Biochemist: The target is phosphoribosylaminoimidazole synthetase from Bacillota: MRVKCIAINGQGLNKFTLNNLGDAVKSEYPLKKNVVYTIYGQHIYKNVLSYLIIGTYESLPSWYPAELFEVVDYQVYLEWYYSYEPSSVISALWGYKEMVLTENHHDDLIERTDEAIEVFLKRKKEIDEFIEYT

The starting nanobody, numbered sequentially, is: QVQLVESGGGLVQPGGSLRLSCAASGRDFSERTINWVRQPPGKGLEWVSGIDRKDGYPTYADSVEGRFTIIRDNDKKMVYLQMTSLKTEDTAVYYCAKGAFTDYYPYFLYEGQGTQVTVSS

The predicted pose of the binder on its target:
């Protein structure tokens, strides 16, 4: 699945998203308007949908509110997994196997552990190759 | 997954002290970097202090260095923030959070309601 960036700051986010993430209006996200990004995962954190994306100024992925984007390629990677835990602050999670099924991988990727980076880069290559051939 | 709950906030005068507590539950507390983040009135989240998962090395924002001390107790599954020489600018809701700084976009996951610290005369 690929998305086009339509906003680079929090001014366009609804007040529910800003309140639940605890973010103020940022002056800029490390994104570019009208650039298309690949989604490597999705989660719902505090009732806000976010995408796992490598931004224009990033070397590794971060979680960005889905409201910053417009979907331009609706096909998801065929080997994605899904979890739903309504009592968790991350109530839903979609992505490659380890994102969903390996207990600590989601948080370890945020912390940039060597093991999580290695797993992510392997899965990124598979997802990028799938998109290239479709 | 580690769940984090904050306590120990209150009303203090400038120059006062408080000790905030972060109670953790779950299996991997000792393998998680723990942070204190705060939200001043009408503002976004601001990182305050962190204690690293690997070696327990403490880090501090410039605004609190020398005044605040982060302490980890793995046996009790607790992280503390010892605050001294409090200023009115320290008034905020304080959260205990998972996560770390990334390249350009820090991402912190907090689960509790936070604990209010109010510094006023």
């Amino acid at each position: 699945m690929r998305v086009k960036c339509i906003a680079i700051n929090g001014q366009g986010l609804n007040k529910f998203t800003l309140n639940n993430l605890g973010d103020a209006v940022k002056s800029e996200y490390p994104l570019k308007k009208n650039v298309v990004y690949t989604i490597y995962g999705q989660h719902i954190y505090k009732n806000v949908l976010s995408y796992l994306i490598i931004g224009t100024y990033e070397s590794l992925p971060s979680w960005y509110p889905a409201e910053l984007f417009e979907v331009v390629d609706y096909q998801v990677y065929l080997e994605w997994y899904y979890s739903y835990e309504p009592s968790s602050v991350i109530s839903a999670l979609w992505g490659y196997k380890e994102m969903v099924l390996t207990e600590n991988h989601h948080d370890d990727l945020i912390e940039r552990t060597d093991e999580a980076i290695e797993v992510f880069l392997k899965r990124k290559k598979e997802i990028d190759e799938f998109i290239e051939y479709t | 997954q580690v769940q984090l709950v904050e306590s120990g906030g209150g009303l203090v005068q400038p120059g006062g002290s408080l000790r905030l507590s972060c109670a953790a539950s779950g299996r991997d507390f000792s393998e998680r970097t723990i942070n204190w983040v705060r939200q001043p009135p009408g503002k976004g989240l601001e990182w305050v202090s962190g204690i690293d998962r690997k070696d327990g090395y403490p880090t501090y924002a410039d605004s609190v260095e020398g005044r605040f001390t982060i302490i980890r107790d793995n046996d009790k599954k607790m992280v503390y923030l010892q605050m001294t020489s409090l200023k009115t600018e320290d008034t905020a809701v304080y959260y205990c959070a998972k996560g770390a700084f990334t390249d350009y976009y820090p991402y912190f996951l907090y689960e509790g309601q936070g604990t209010q610290v109010t510094v006023s005369s």

All structures and binding effects here come from scoring modelled interfaces, not from measurement. What does F101P do in the binder?

Structural biologist: It is predicted to be helpful and is carried forward. Neither side chain keeps a contact with the target, but binder Y105 gains hydrogen bonds to target D23 and S62. Proline may act indirectly by restricting the loop's shape.

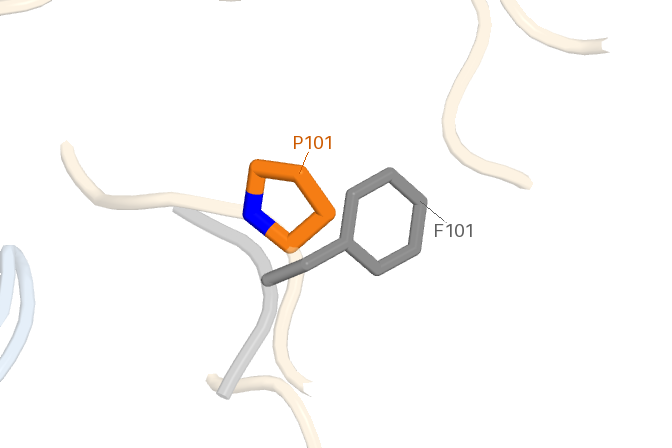
F101P, with no target residue near enough to draw; close-ups show old side chains gray, new ones orange and target residues blue. Throughout, dashed lines are the polar contacts of just the one model drawn; the description keeps to bonds found in a majority of the models.

Biochemist: What about R32N/G99Y?

Structural biologist: The predicted effect is strongly negative, and no reliable pose emerges. Asparagine cannot replace arginine's salt bridges to target D108 and E111, while tyrosine may crowd target I110 and E111, which glycine only grazes. Either substitution could be responsible.

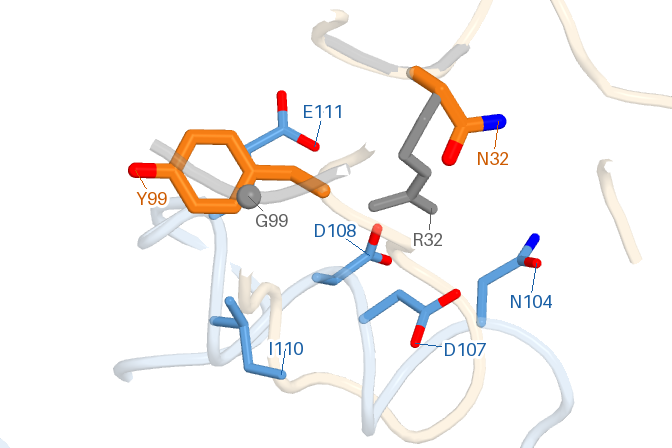
R32N/G99Y laid onto the earlier pose, with target D108, I110 and E111.

Biochemist: And Y57T/L109D?

Structural biologist: This candidate is far inferior by the score and cannot be placed with confidence. Binder Y57 has no lasting contact, whereas L109 rests against target Y45, I90 and I110. Putting a charge in that hydrophobic patch is the likelier problem.

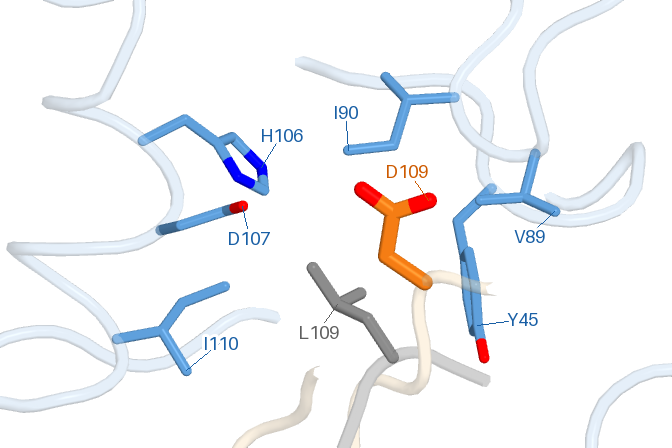
L109D beside target Y45, I90 and I110.

Biochemist: How does T33N/L109F fare?

Structural biologist: The modelled interaction gets much weaker. Asparagine still bonds to target E111, but threonine's backbone hydrogen bond is gone. Phenylalanine keeps target Y45 and loses I90 and I110. The binder also shifts, breaking its R32 salt bridge to target E111.

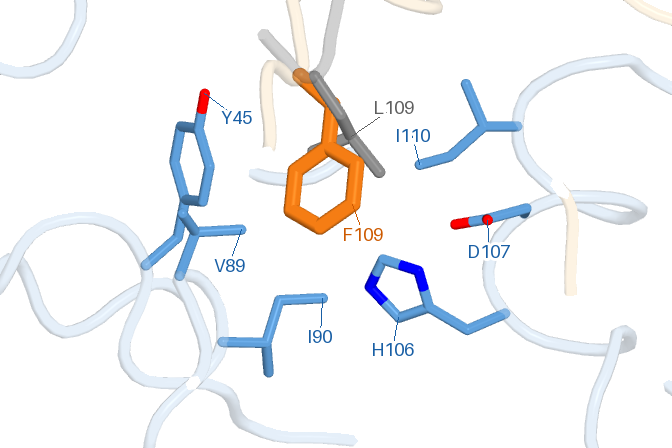
L109F with target Y45, I90 and I110.

Biochemist: What happens with Y104W/Y110Q?

Structural biologist: It is computed to be highly unfavorable. Tryptophan stays against target P30 and Y57 but loses the hydrogen bond to the latter's backbone. Glutamine bonds to target K46 through its side chain instead of its backbone. Their separate costs are unclear.

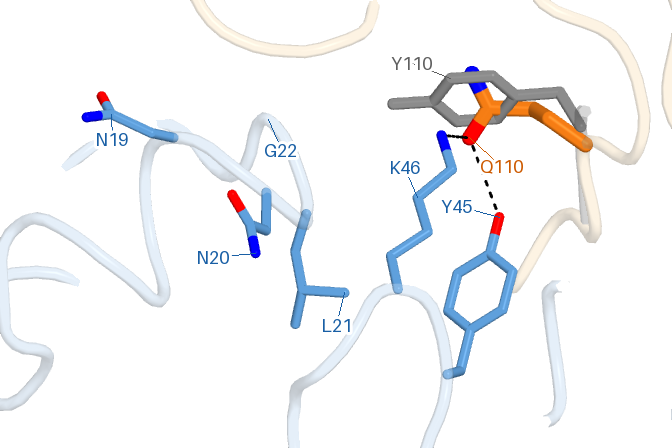
Y110Q near target Y45 and K46.

Biochemist: And P106N alone?

Structural biologist: That is predicted to be harmful. Proline has no persistent contact, and asparagine only brushes target D23, A24 and K26. Neighboring binder Y105 loses its hydrogen bonds to target D23 and S62, so proline may help position it in this version of the loop.

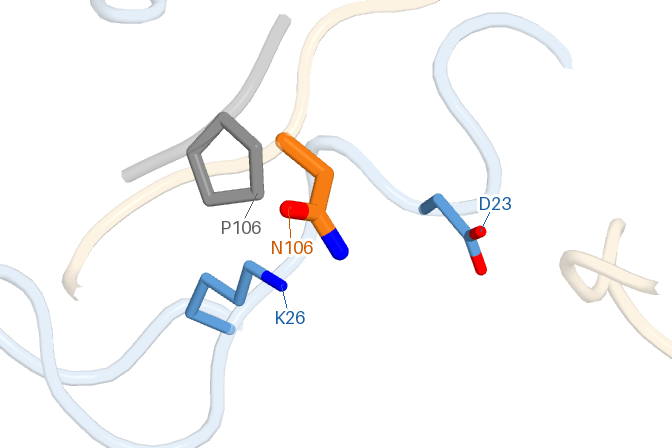
P106N with target D23 and K26.

Biochemist: What does R32L/Y105W do?

Structural biologist: Its predicted effect is sharply negative, with no dependable pose. Leucine removes the charge that pairs with target D108 and E111. Tryptophan lacks tyrosine's hydroxyl for bonding to target D23 and may fit poorly against target Y29, W63 and Y64.

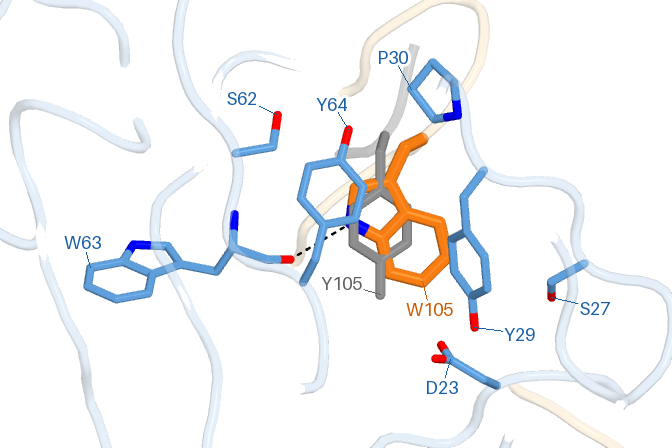
Y105W among target D23, Y29, W63 and Y64.

Biochemist: How about L109Y by itself?

Structural biologist: It is far inferior by the score. Tyrosine retains target Y45 and I90 but loses I110, and binder Y104 and Y105 lose contacts too. The larger ring may be hard to accommodate in these surroundings.

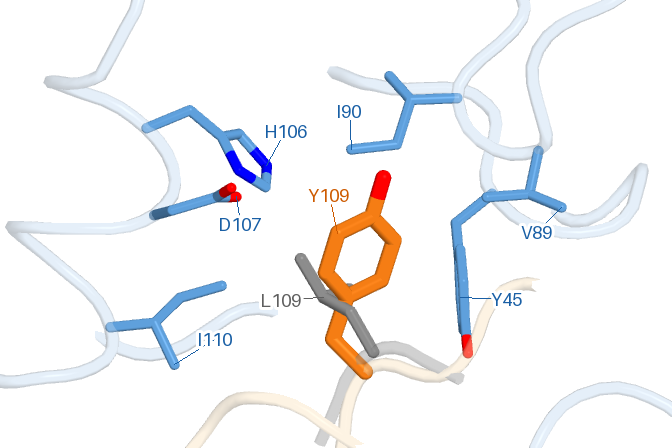
L109Y beside target Y45, I90 and I110.

Biochemist: And E31K/P101F?

Structural biologist: The modelled interaction gets weaker. Like glutamate, lysine only skims the target. Restoring phenylalanine adds no direct contact, and binder Y105 loses its backbone bond to target S62, consistent with undoing the proline's benefit.

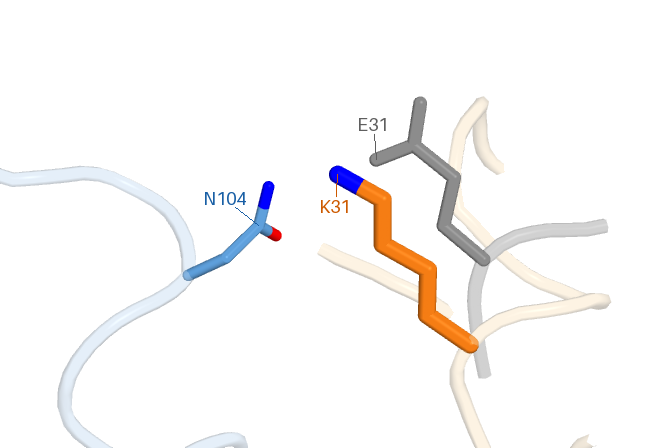
E31K near target N104.

Biochemist: What comes of R53Y/A100V/P106N/L109Y?

Structural biologist: The combination is computed to be favorable and joins F101P in the best design so far. In a shifted pose, binder Y109 hydrogen-bonds to target H43 and nestles against Y45, I90, H106 and I110. Valine adds target I110 to alanine's E111 contact, binder position 53 moves from target T113 to E111, and binder N106 has no stable partner. P106N and L109Y are each unfavorable alone, so the new pose may accommodate them, though no single substitution can take the credit.

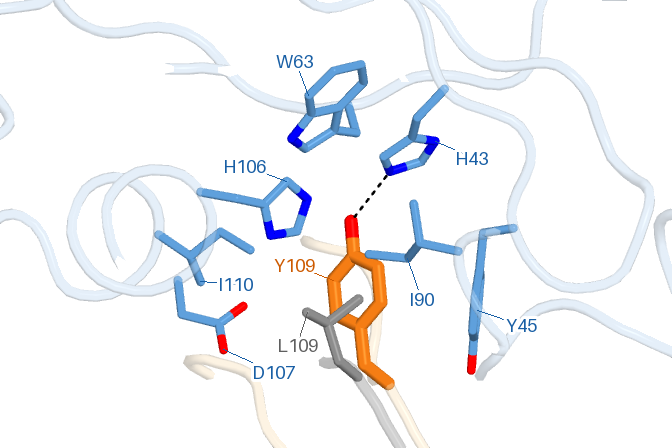
L109Y with target H43, Y45, I90, H106 and I110.

Biochemist: What about E31K/T102Y?

Structural biologist: The predicted effect is positive, and both are kept. Binder position 31 still only grazes target E111, and 102 still has no firm contact, so direct contacts do not explain it. Elsewhere, binder Y104 leaves target P30 for R112 and a hydrogen bond to the I110 backbone.

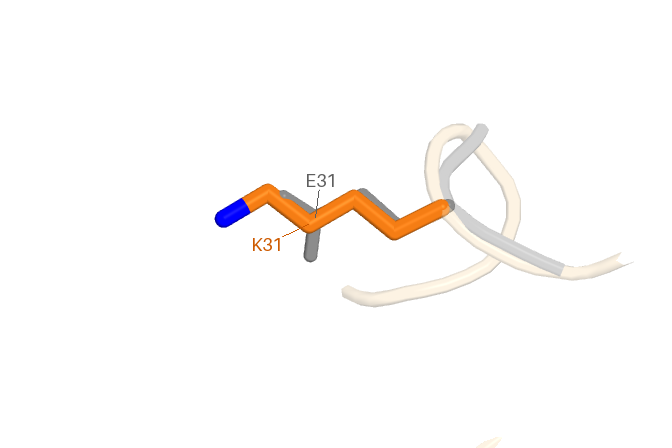
E31K, with no target residue close enough to show.

Biochemist: How does Y53F/Y105I/Y107L/Y110H compare?

Structural biologist: By the score, it is far inferior to the best design so far. Phenylalanine keeps target E111, but isoleucine loses target A24, P30 and the S62 bond. Leucine retains only target W63 from a broad site that includes a hydrogen bond to S50. Histidine loses the backbone bonds to target Y45 and K46. The smaller side chains probably cover this surface less well.

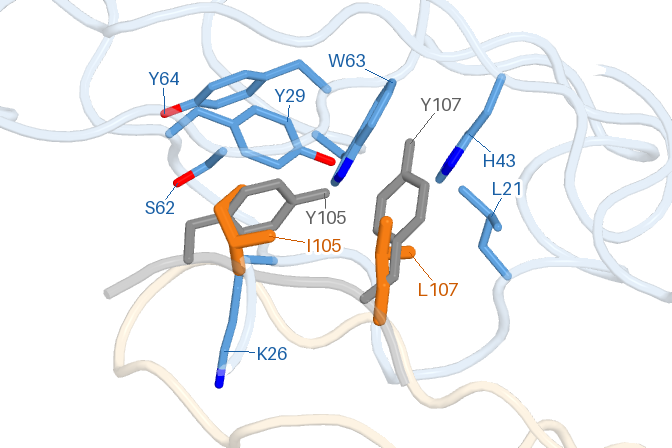
Y105I/Y107L among target Y29, H43, W63 and Y64.

Biochemist: And T33S/P101Y/Y102T/Y109D?

Structural biologist: The modelled interaction becomes much weaker, and the pose moves. Serine preserves the bonds to target E111, while binder positions 101 and 102 now reach target K26. Aspartate gives up tyrosine's hydrophobic contacts and bonds to target H43 and H106, and sits near target D107, which probably repels it.

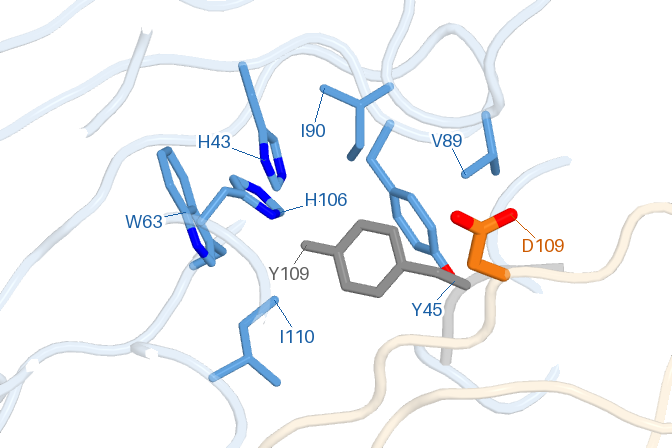
Y109D with target H43, Y45, V89 and H106.

Biochemist: What of T33S/I34M/Y57T/Y109D?

Structural biologist: It is predicted to be very harmful, leaving no trustworthy pose. Binder I34 and Y57 have no regular target contacts, and serine can preserve threonine's bonds. Suspicion again falls on aspartate in the hydrophobic patch, although it is not isolated.

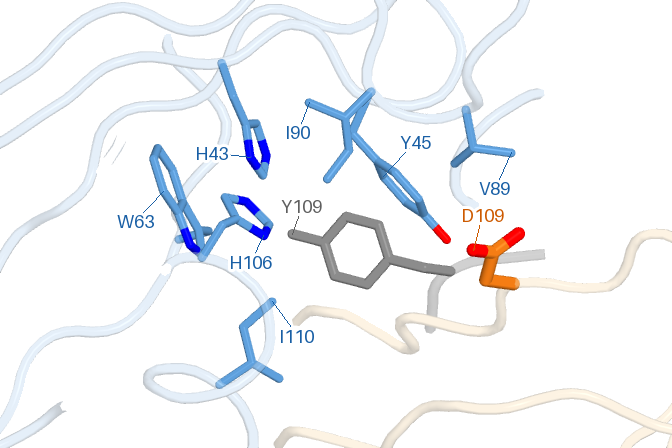
Y109D beside target Y45, I90 and I110.

Biochemist: What does K98Y/V100K do?

Structural biologist: It is computed to be strongly unfavorable. Tyrosine touches target D107 without lysine's salt bridge. The new lysine meets target E111 but forms no salt bridge either, and loses valine's contact with target I110. Placement of the charge seems to matter.

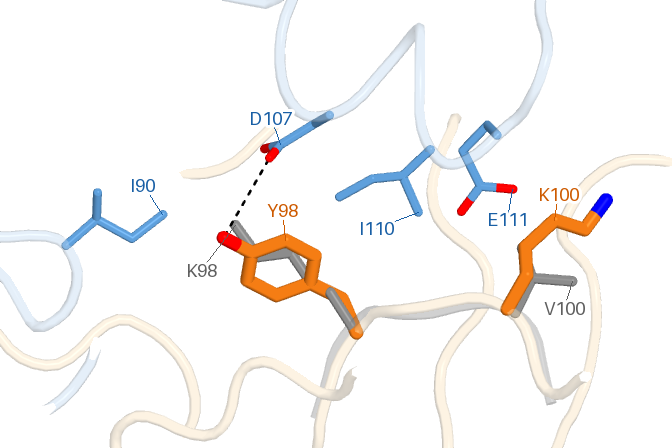
K98Y/V100K near target D107, I110 and E111.

Biochemist: And R32L/T33N/N106W/Y109V?

Structural biologist: The predicted effect is heavily negative, and the binder's placement is uncertain. Leucine cannot make arginine's salt bridges to target D107 and D108, nor valine tyrosine's bonds to target H43 and H106. Asparagine may disturb bonding to target E111, and tryptophan adds bulk near target I110. Any of these could contribute.

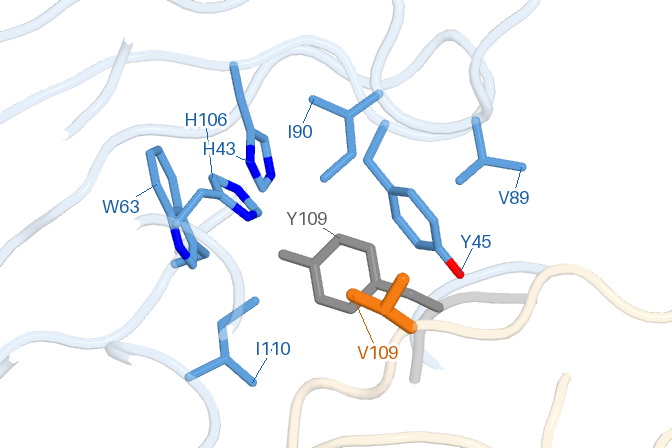
Y109V with target H43, Y45, H106 and I110.

Biochemist: Which design is best overall?

Structural biologist: The one carrying E31K/R53Y/A100V/F101P/T102Y/P106N/L109Y, which is far superior to the start by the score and has a confidently predicted interface: QVQLVESGGGLVQPGGSLRLSCAASGRDFSKRTINWVRQPPGKGLEWVSGIDYKDGYPTYADSVEGRFTIIRDNDKKMVYLQMTSLKTEDTAVYYCAKGVPYDYYNYFYYEGQGTQVTVSS

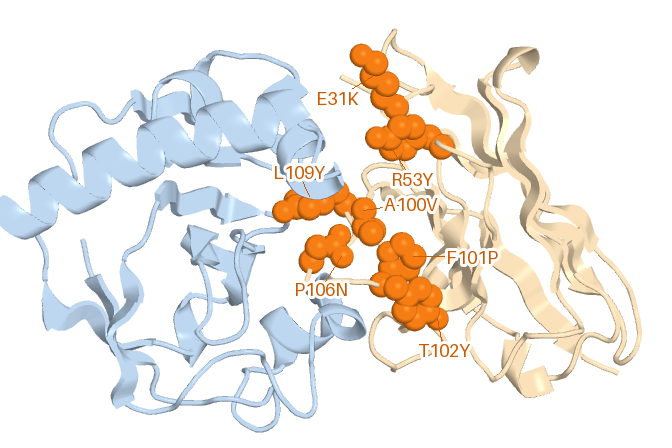
The final complex, with the target pale blue, the binder pale orange and side chains that differ from the start as orange spheres.

Biochemist: What does this target want from a binder?

Structural biologist: The predictions favor positive charges at binder 32 and 98, facing target D107 and D108, and a small hydroxyl side chain at 33 for target E111. They favor a compact hydrophobic residue at binder 100 against target I110, and tyrosines at binder 104, 105, 107 and 110, which combine packing with hydrogen bonds. Proline at binder 101 helps without direct contact.

Binder 109 needs to fit the patch of target Y45, I90 and I110: leucine suits the earlier pose, while tyrosine is favored only with accompanying substitutions. The predictions disfavor candidates that put aspartate there, strip the charges at binder 32 or 98, or shrink the interface tyrosines, though that evidence comes from combined substitutions.